The starting design, an antibody Fv directed at a DUF503 domain-containing protein from an Acidobacteriota bacterium, had no well-defined position on its target. All structures and binding outcomes described here were computed rather than measured.

Target sequence: MCVVEIHLIGSHSLKEKRRVLRRLKDQIRAKFNIAVAEIDHQDLWQRATLGMVSISSSREPLEACFSKVRAILEREIPGDLASFHVEFLS

Starting design: VH: EVQLVESGGGLVQPGGSLRLSCAASGFSSKDLDLHWVRQAPGKGLEWVAYIIGYSGDAYYADSVKGRFTISADTSKNTAYLQMNSLRAEDTAVYYCARLEYLPTDDDEGGLYFAYWGQGTLVTVSS VL: DIQMTQSPSSLSASVGDRVTITCRASQSIDEDLAWYQQKPGKAPKLLIYSADNLLSGVPSRFSGSRSGTDFTLTISSLQPEDFATYYCQQADELPYTFGQGTKVEIK

Predicted structure:
């Protein structure tokens, strides 16, 4: 499970935030077998919390997957990634 | 539960100043994002100002730009509306309000004023 | 700025009547419209959001609809507690703007 905090200080409307988040979610879903959703701060123009989950028979594929997800986020929203937390549940 | 309590209203002369407060409670870790909406006696509703507590970004109606300043003190969960150069047309009940995210069947919800304070009356008269 | 033109400005009705209030936006606002009820001396109360969604706890006699930039609030059978002033509000962009209100009075 991965929880990501995003601070979009350049966002000036809910619609602008949604456009950014939809682009990110679409990119992640296109490249990985990951369920992704906004799980908190839907009422805020400049903050979002994304939750992501994936399942594998071992830990290493999950670590590689979320490392690539982090790289996408750092490229697509440079400076806006406030935290990136990964938890493995067995 | 969310509660919003306005204070600071009163009688003031034209050209005077007044500072309104909105104390918020019942939403803990969320940013202090608050709006002011006013209603002149016997009239409709007019949006006035909005503060994003995280960034300090502020937005104003054209009728109050340059005269009113919205600010937030997150340590006190309180927003302020500093009103300068007051005019007779600023006479109104001032409501503090907060948006709530309300979903639809399509997961494309929106933000709507679900939380309002009781209002505080500002009277600008000589 | 988006202008919201609300009609009628007032109406008189009896308990049990069907009441219709309309609101027109000066430009497209998609479904980003809310309806509020306000009683004298009280803050507005949200009834309907996203044009036709009832807020939890609002009686089912209230309904909303949209046709392009025309929006309608309907009260199917007016009750004594429904005598109030009603406002539409566009929630599409700042500055948020309200209709001028419709006062529903006892006939």
């Amino acid at each position: 499970m991965c929880v990501v905090e995003i601070h979009l200080i350049g966002s000036h409307s809910l619609k602008e935030k949604r456009r950014v988040l939809r682009r990110l979610k679409d990119q992640i879903r296109a490249k990985f077998n990951i369920a992704v959703a906004e799980i908190d701060h839907q009422d805020l123009w400049q903050r979002a919390t994304l939750g992501m989950v994936s399942i594998s028979s071992s830990r290493e594929p999950l670590e590689a997957c979320f490392s690539k997800v982090r790289a996408i986020l750092e490229r697509e929203i440079p400076g806006d990634l406030a935290s990136f937390h990964v938890e493995f549940l067995s | 539960e969310v509660q919003l309590v306005e204070s600071g209203g009163g009688l003031v002369q034209p050209g005077g100043s007044l500072r309104l407060s909105c104390a918020a409670s019942g939403f803990s870790s969320k940013d202090l994002d608050l709006h002011w909406v006013r209603q002149a006696p016997g009239k409709g509703l007019e949006w006035v100002a909005y503060i994003i507590g995280y960034s300090g970004d502020a937005y104003y109606a054209d009728s109050v730009k340059g005269r009113f300043t919205i600010s937030a003190d997150t340590s006190k969960n309180t927003a302020y509306l500093q009103m300068n150069s007051l005019r007779a047309e600023d006479t109104a009940v001032y409501y503090c309000a907060r948006l709530e995210y309300l979903p639809t069947d399509d997961d494309e919800g929106g933000l709507y004023f679900a939380y309002w304070g009781q209002g505080t009356l500002v009277t600008v008269s000589s | 700025d988006i202008q919201m033109t609300q009609s009628p400005s007032s109406l008189s009705a009896s308990v049990g009547d069907r009441v219709t209030i309309t609101c027109r936006a000066s430009q497209s606002i998609d479904e980003d419209l809310a309806w509020y009820q306000q009683k004298p001396g009280k803050a507005p109360k949200l009834l309907i959001y996203s044009a036709d969604n009832l807020l939890s706890g609002v009686p089912s006699r209230f309904s909303g609809s949209r046709s392009g930039t025309d929006f309608t609030l309907t009260i199917s059978s007016l009750q004594p507690e429904d005598f109030a002033t009603y406002y539409c509000q566009q929630a599409d962009e700042l500055p948020y703007t309200f209709g001028q209100g419709t006062k529903v009075e006892i006939k």

Binder residues carry H: (heavy) or L: (light), target residues are unprefixed, and numbering is sequential along each chain.

The first mutant, H:p.Gly109Tyr, replaced a CDR-H3 glycine with no assignable contacts. Its predicted affinity came out ahead, and it became the baseline. The tyrosine lay against Leu14, Glu38 and Gln42, hydrogen-bonding to Glu38 and, through its backbone, to Arg18. Its ring and hydroxyl probably anchored the loop on this partly polar surface.

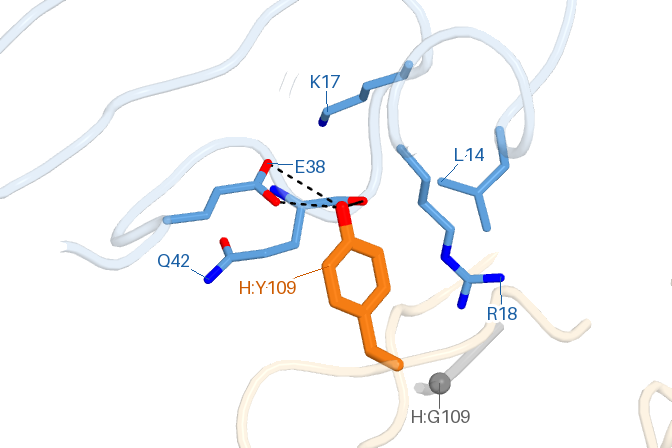
H:p.Gly109Tyr, old residue gray and new orange, with target Leu14, Arg18, Glu38 and Gln42 in blue. In every panel, a dashed line is a polar contact in that particular model; the description keeps to bonds found in a majority of the models.

H:p.Asp31Val + H:p.Asp107Glu + H:p.Tyr109Ser altered that tyrosine and two aspartates: H:Asp31 touched Leu44 and paired with Arg47, while H:Asp107 paired with Lys25 and Arg29. Binding was predicted to be far poorer. No reliable placement remained, plausibly because the ring was gone, although the mutations were not separated.

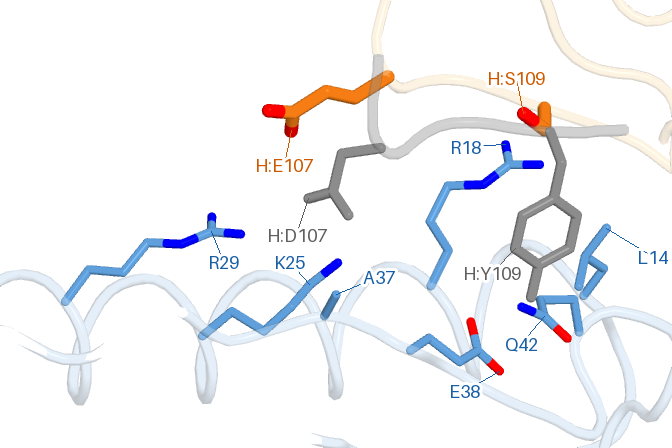
H:p.Tyr109Ser + H:p.Asp107Glu with Leu14, Lys25, Arg29 and Glu38.

In H:p.Asp33Glu + H:p.Leu102Phe, the CDR-H1 aspartate had touched Leu44, whereas the CDR-H3 leucine lacked a lasting partner. This mutant was modelled to bind more strongly and became the baseline. H:Glu33 kept Leu44 and hydrogen-bonded to the Trp45 backbone, suggesting that extra reach helped; H:Phe102 remained unengaged but may have acted indirectly. Trp45 exchanged H:Ile52 and H:Tyr59 for H:His35 and H:Leu99, and H:Asp57 met His12.

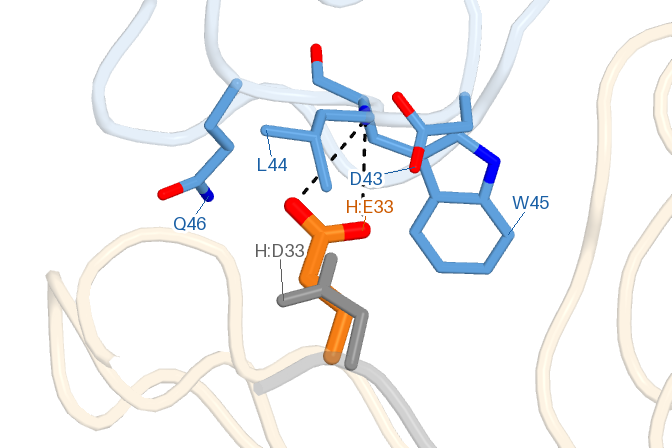
H:p.Asp33Glu with Leu44, Trp45 and Gln46.

H:p.Asp31Glu + H:p.Ser55Ala + H:p.Leu111Ile changed the partner of Arg47, a CDR-H2 serine touching Ile9 and hydrogen-bonding to Gln46, and a CDR-H3 leucine against Leu14 and Asp43. It was expected to weaken binding. H:Ile111 retained both neighbours, but H:Glu31 kept only its salt bridge and H:Ala55 disengaged. H:Glu33 also lost its backbone bond and approached the like-charged Asp43. These costs apparently outweighed gains such as L:Asp32 pairing with Arg18.

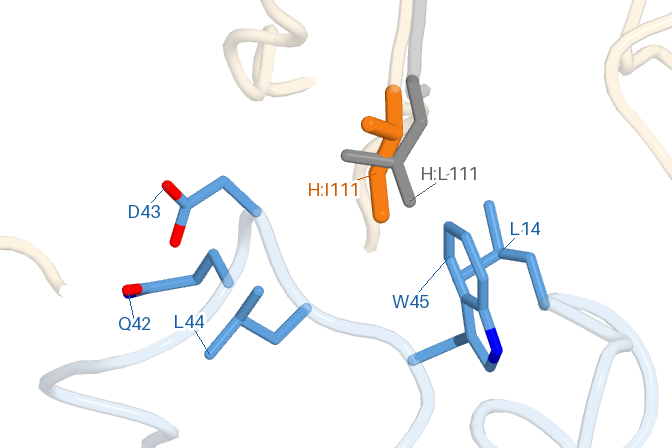
H:p.Leu111Ile with Leu14 and Asp43.

H:p.Ile52Val + H:p.Ser55Asp + H:p.Asp107Asn modified two CDR-H2 neighbours of Gln46 and the partner of Lys25 and Arg29. Its computed effect was to reduce binding sharply, leaving the placement uncertain. Neutralizing an acid beside basic residues, or disturbing the fit around Gln46, could have been responsible.

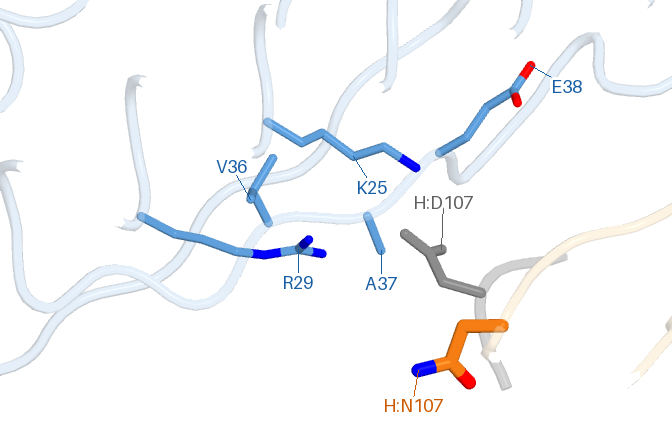
H:p.Asp107Asn with Lys25 and Arg29.

H:p.Asp31Asn + H:p.Tyr54Leu + H:p.Tyr59Asn replaced the aspartate at Arg47 and two CDR-H2 tyrosines. H:Tyr54 had touched Ile9 and hydrogen-bonded to His7, while H:Tyr59 had no persistent contact. Predicted affinity came out far ahead, making this the baseline. H:Leu54 nestled among His7, Ile9, Gln46 and Arg47; H:Asn31 kept Leu44 and hydrogen-bonded to Arg47; H:Asn59 stayed free. H:Glu33 gained a bond to the Gln46 backbone and, with H:Ile52, rested against Trp45, although H:Asp107 lost Lys25. The compact leucine may have allowed closer seating, but no mutation could be credited alone.

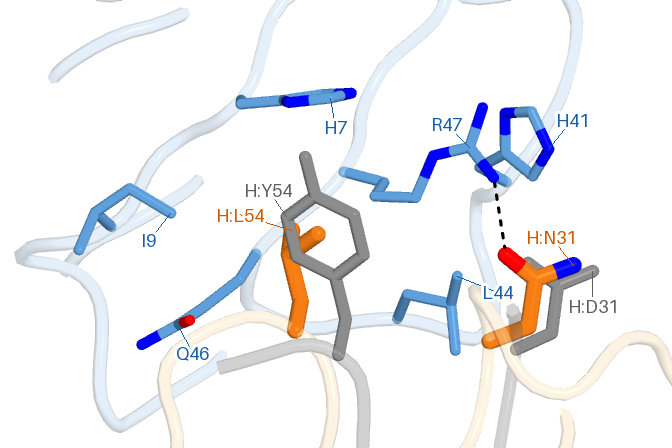
H:p.Tyr54Leu + H:p.Asp31Asn with His7, Ile9, Leu44, Gln46 and Arg47.

Within CDR-H3, H:p.Leu99Ile + H:p.Asp107Ser + H:p.Gly110Val changed a leucine against Trp45, an aspartate grazing Arg29, and a glycine grazing Leu14 and Arg18. Much poorer binding was predicted, without a settled complex. The β-branched residues may have distorted the loop, or the lost charge may have mattered.

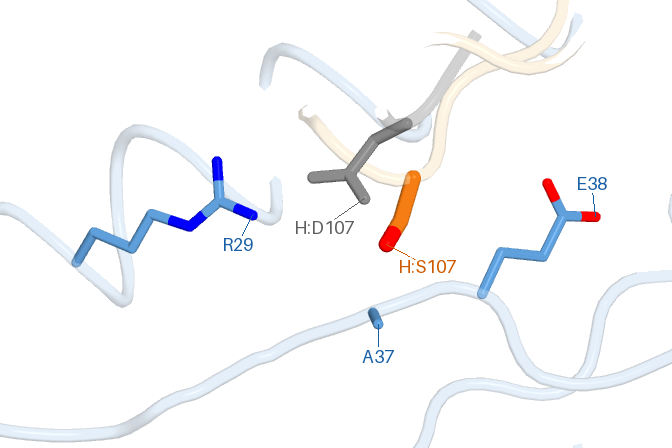
H:p.Asp107Ser with Arg29, Ala37 and Glu38.

H:p.Asp57Ser + H:p.Leu111Ala shortened a CDR-H2 aspartate hydrogen-bonded to His12 and Gln46, and the leucine against Leu14 and Asp43. The mutant was modelled to bind far less strongly and could not be placed dependably. Either smaller side chain might have fallen short of its partners.

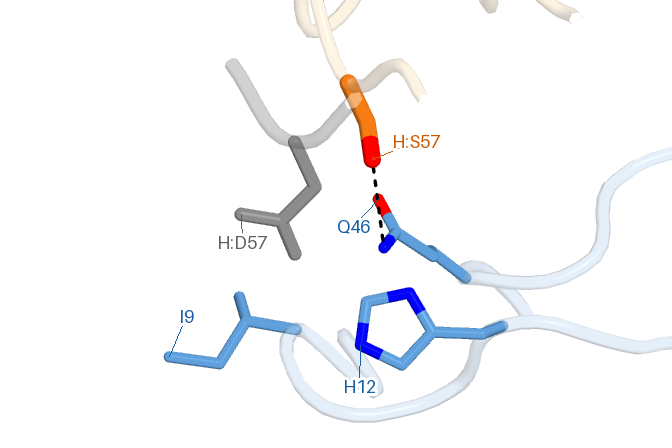
H:p.Asp57Ser with Ile9, His12 and Gln46.

H:p.Tyr109Gly restored glycine where tyrosine had engaged Leu14, Arg18, Glu38 and Gln42. It was expected to weaken binding greatly. Of those interactions, only the backbone bond to Arg18 survived, and H:Tyr50 lost His12. This isolated the tyrosine's contribution, which probably combined packing, hydrogen bonding and restraint of the loop.

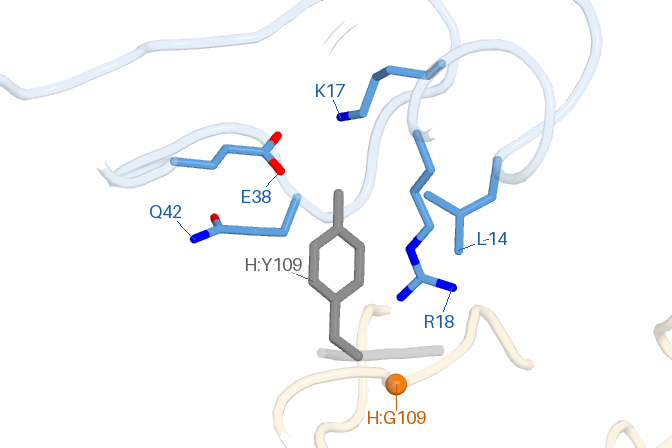
H:p.Tyr109Gly with Leu14, Arg18, Glu38 and Gln42.

H:p.Glu33Asp + H:p.Leu99Ala + H:p.Tyr109Ser exchanged two residues lining Trp45, together with the tyrosine at Glu38. The predicted effect was a large reduction in binding, with no defined arrangement. Serine presumably could not replace the ring, and trimming around Trp45 may have compounded the loss.

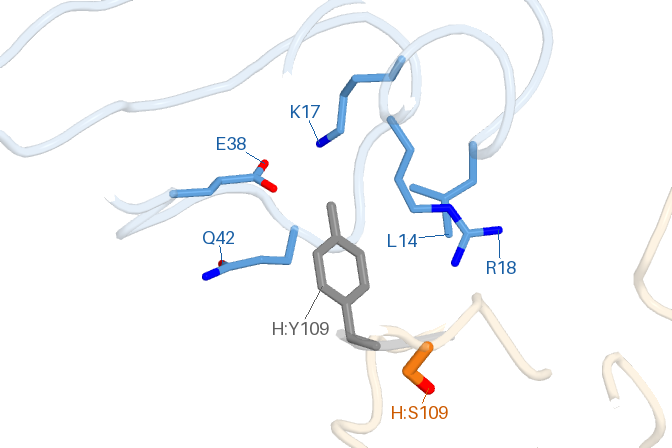
H:p.Tyr109Ser with Leu14, Glu38 and Gln42.

H:p.Leu111Ala changed only the leucine adjoining Leu14 and Asp43. Computed affinity came out far behind the baseline, and the Fv lost its definite seat. Hydrophobic bulk against Leu14 therefore seemed important. This mutation sufficed to explain the earlier double mutant, leaving the role of H:Asp57 unresolved.

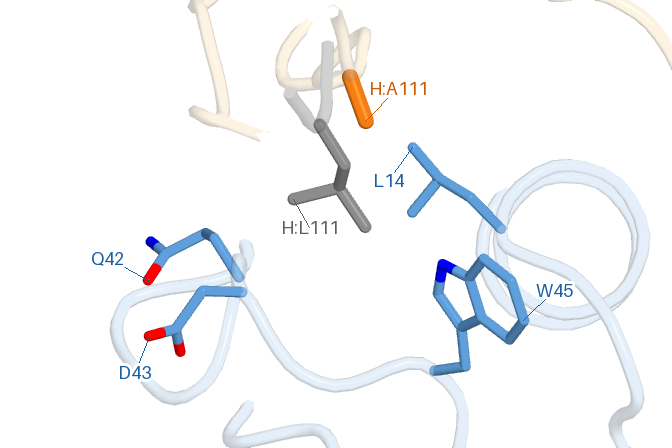
H:p.Leu111Ala with Leu14, Gln42 and Asp43.

In CDR-H2, H:p.Tyr50Trp + H:p.Leu54Val replaced the ring against His12 and Trp45 and the leucine among His7, Ile9, Gln46 and Arg47. Binding was predicted to be poorer. Tryptophan preserved both contacts, but valine held none consistently; H:Ile52 also lost Trp45, and H:Ser55 lost Ile9. Valine was probably too short, though the larger ring could have shifted the loop.

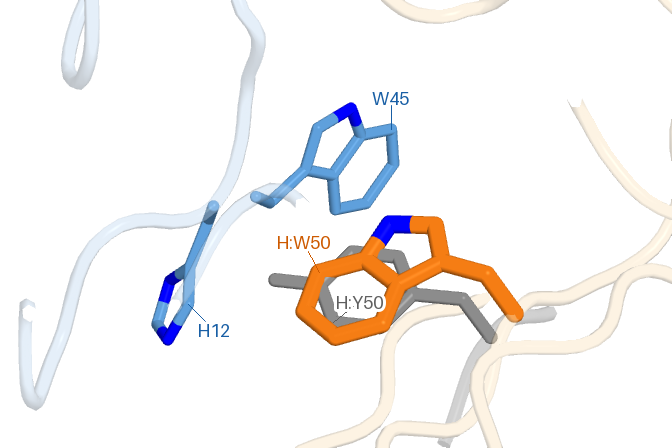
H:p.Tyr50Trp with His12 and Trp45.

H:p.Glu33Asp + H:p.Tyr109Gly + H:p.Leu111Ala altered the glutamate bonded to the Trp45 and Gln46 backbone, and both large side chains on Leu14. The mutant was modelled to bind much less strongly. H:Asp33 retained only Leu44, H:Gly109 only its Arg18 bond, and H:Ala111 merely brushed Leu14. CDR-H2 contacts also thinned, and a new salt bridge from L:Asp32 to Lys15 apparently could not compensate.

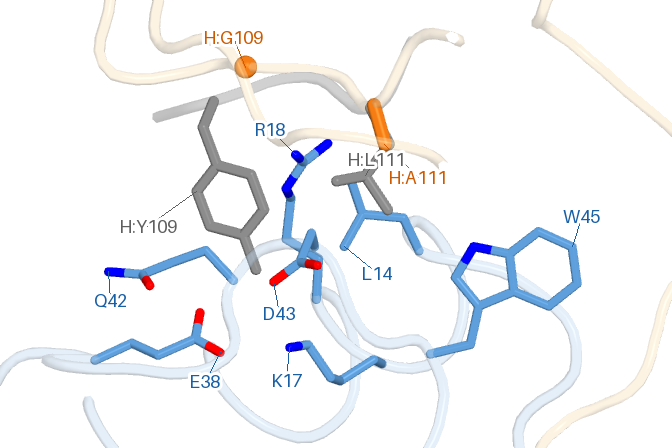
H:p.Tyr109Gly + H:p.Leu111Ala with Leu14, Arg18, Glu38 and Asp43.

H:p.Ile52Tyr + H:p.Leu54Val + H:p.Arg98His changed the isoleucine against Trp45 and Gln46, the leucine by His7 and Ile9, and a CDR-H3 arginine paired with Asp43. It was expected to weaken binding severely. No trustworthy complex emerged; crowding, shortened reach and loss of the salt bridge were all possible causes.

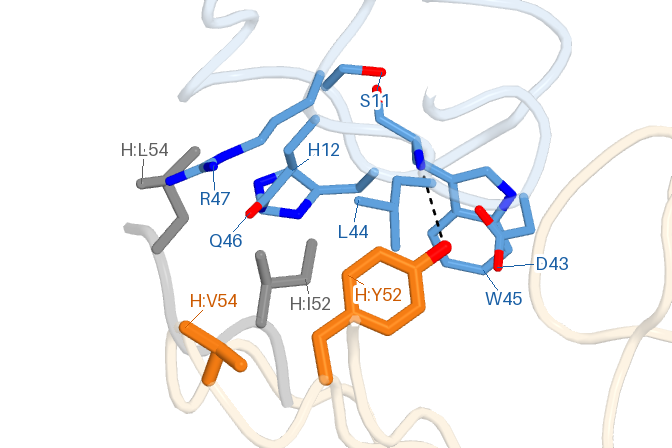
H:p.Ile52Tyr + H:p.Leu54Val with Trp45, Gln46 and Arg47.

H:p.Tyr101Phe + H:p.Leu111Asp substituted a CDR-H3 tyrosine against Gln42 and Asp43, and the leucine against Leu14 and Asp43. Its computed effect was to reduce binding steeply, leaving the interface unresolved. Aspartate likely suited neither hydrophobic Leu14 nor acidic Asp43, while the tyrosine hydroxyl was not tested separately.

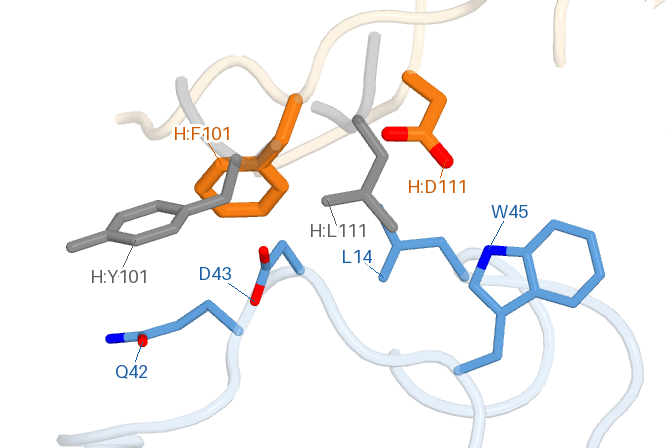
H:p.Tyr101Phe + H:p.Leu111Asp with Leu14, Gln42 and Asp43.

The best design overall carried H:p.Asp31Asn + H:p.Asp33Glu + H:p.Tyr54Leu + H:p.Tyr59Asn + H:p.Leu102Phe + H:p.Gly109Tyr. It had a confidently modelled interface and far better predicted binding than the start.

Final design: VH: EVQLVESGGGLVQPGGSLRLSCAASGFSSKNLELHWVRQAPGKGLEWVAYIIGLSGDANYADSVKGRFTISADTSKNTAYLQMNSLRAEDTAVYYCARLEYFPTDDDEYGLYFAYWGQGTLVTVSS VL: DIQMTQSPSSLSASVGDRVTITCRASQSIDEDLAWYQQKPGKAPKLLIYSADNLLSGVPSRFSGSRSGTDFTLTISSLQPEDFATYYCQQADELPYTFGQGTKVEIK

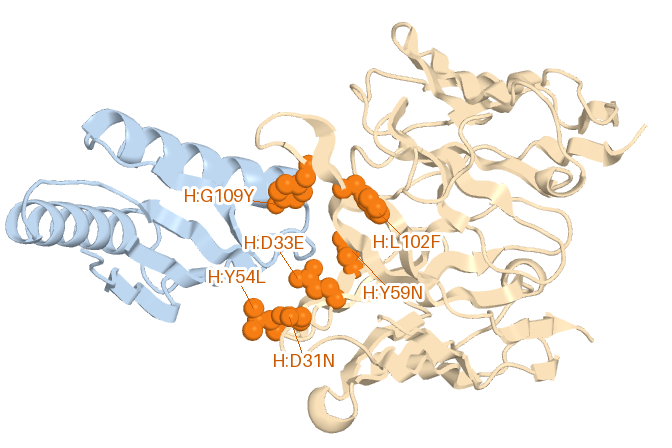
The final complex, with the target pale blue, the binder pale orange, and side chains differing from the start as orange spheres.

Against this target, the predictions most clearly favored bulk around Leu14: tyrosine at H:109, also bonding to Glu38, and a large aliphatic residue such as H:Leu111. Evidence from combined mutations favored H:Glu33 reaching the backbone of Trp45 and Gln46, H:Leu54 beside His7 and Ile9, and hydrogen-bonding residues at H:31, H:55 and H:57. The preferred model enclosed Trp45 with H:His35, H:Tyr50, H:Ile52, H:Leu99, L:Leu94 and L:Tyr96. It also matched charges, pairing H:Arg98 with Asp43, H:Glu108 with Arg18 and Arg22, and L:Asp92 with Lys15. The predictions disfavored small residues at H:109 or H:111 and, less conclusively, an acid at H:111, valine at H:54, and shortening the side chains around Trp45.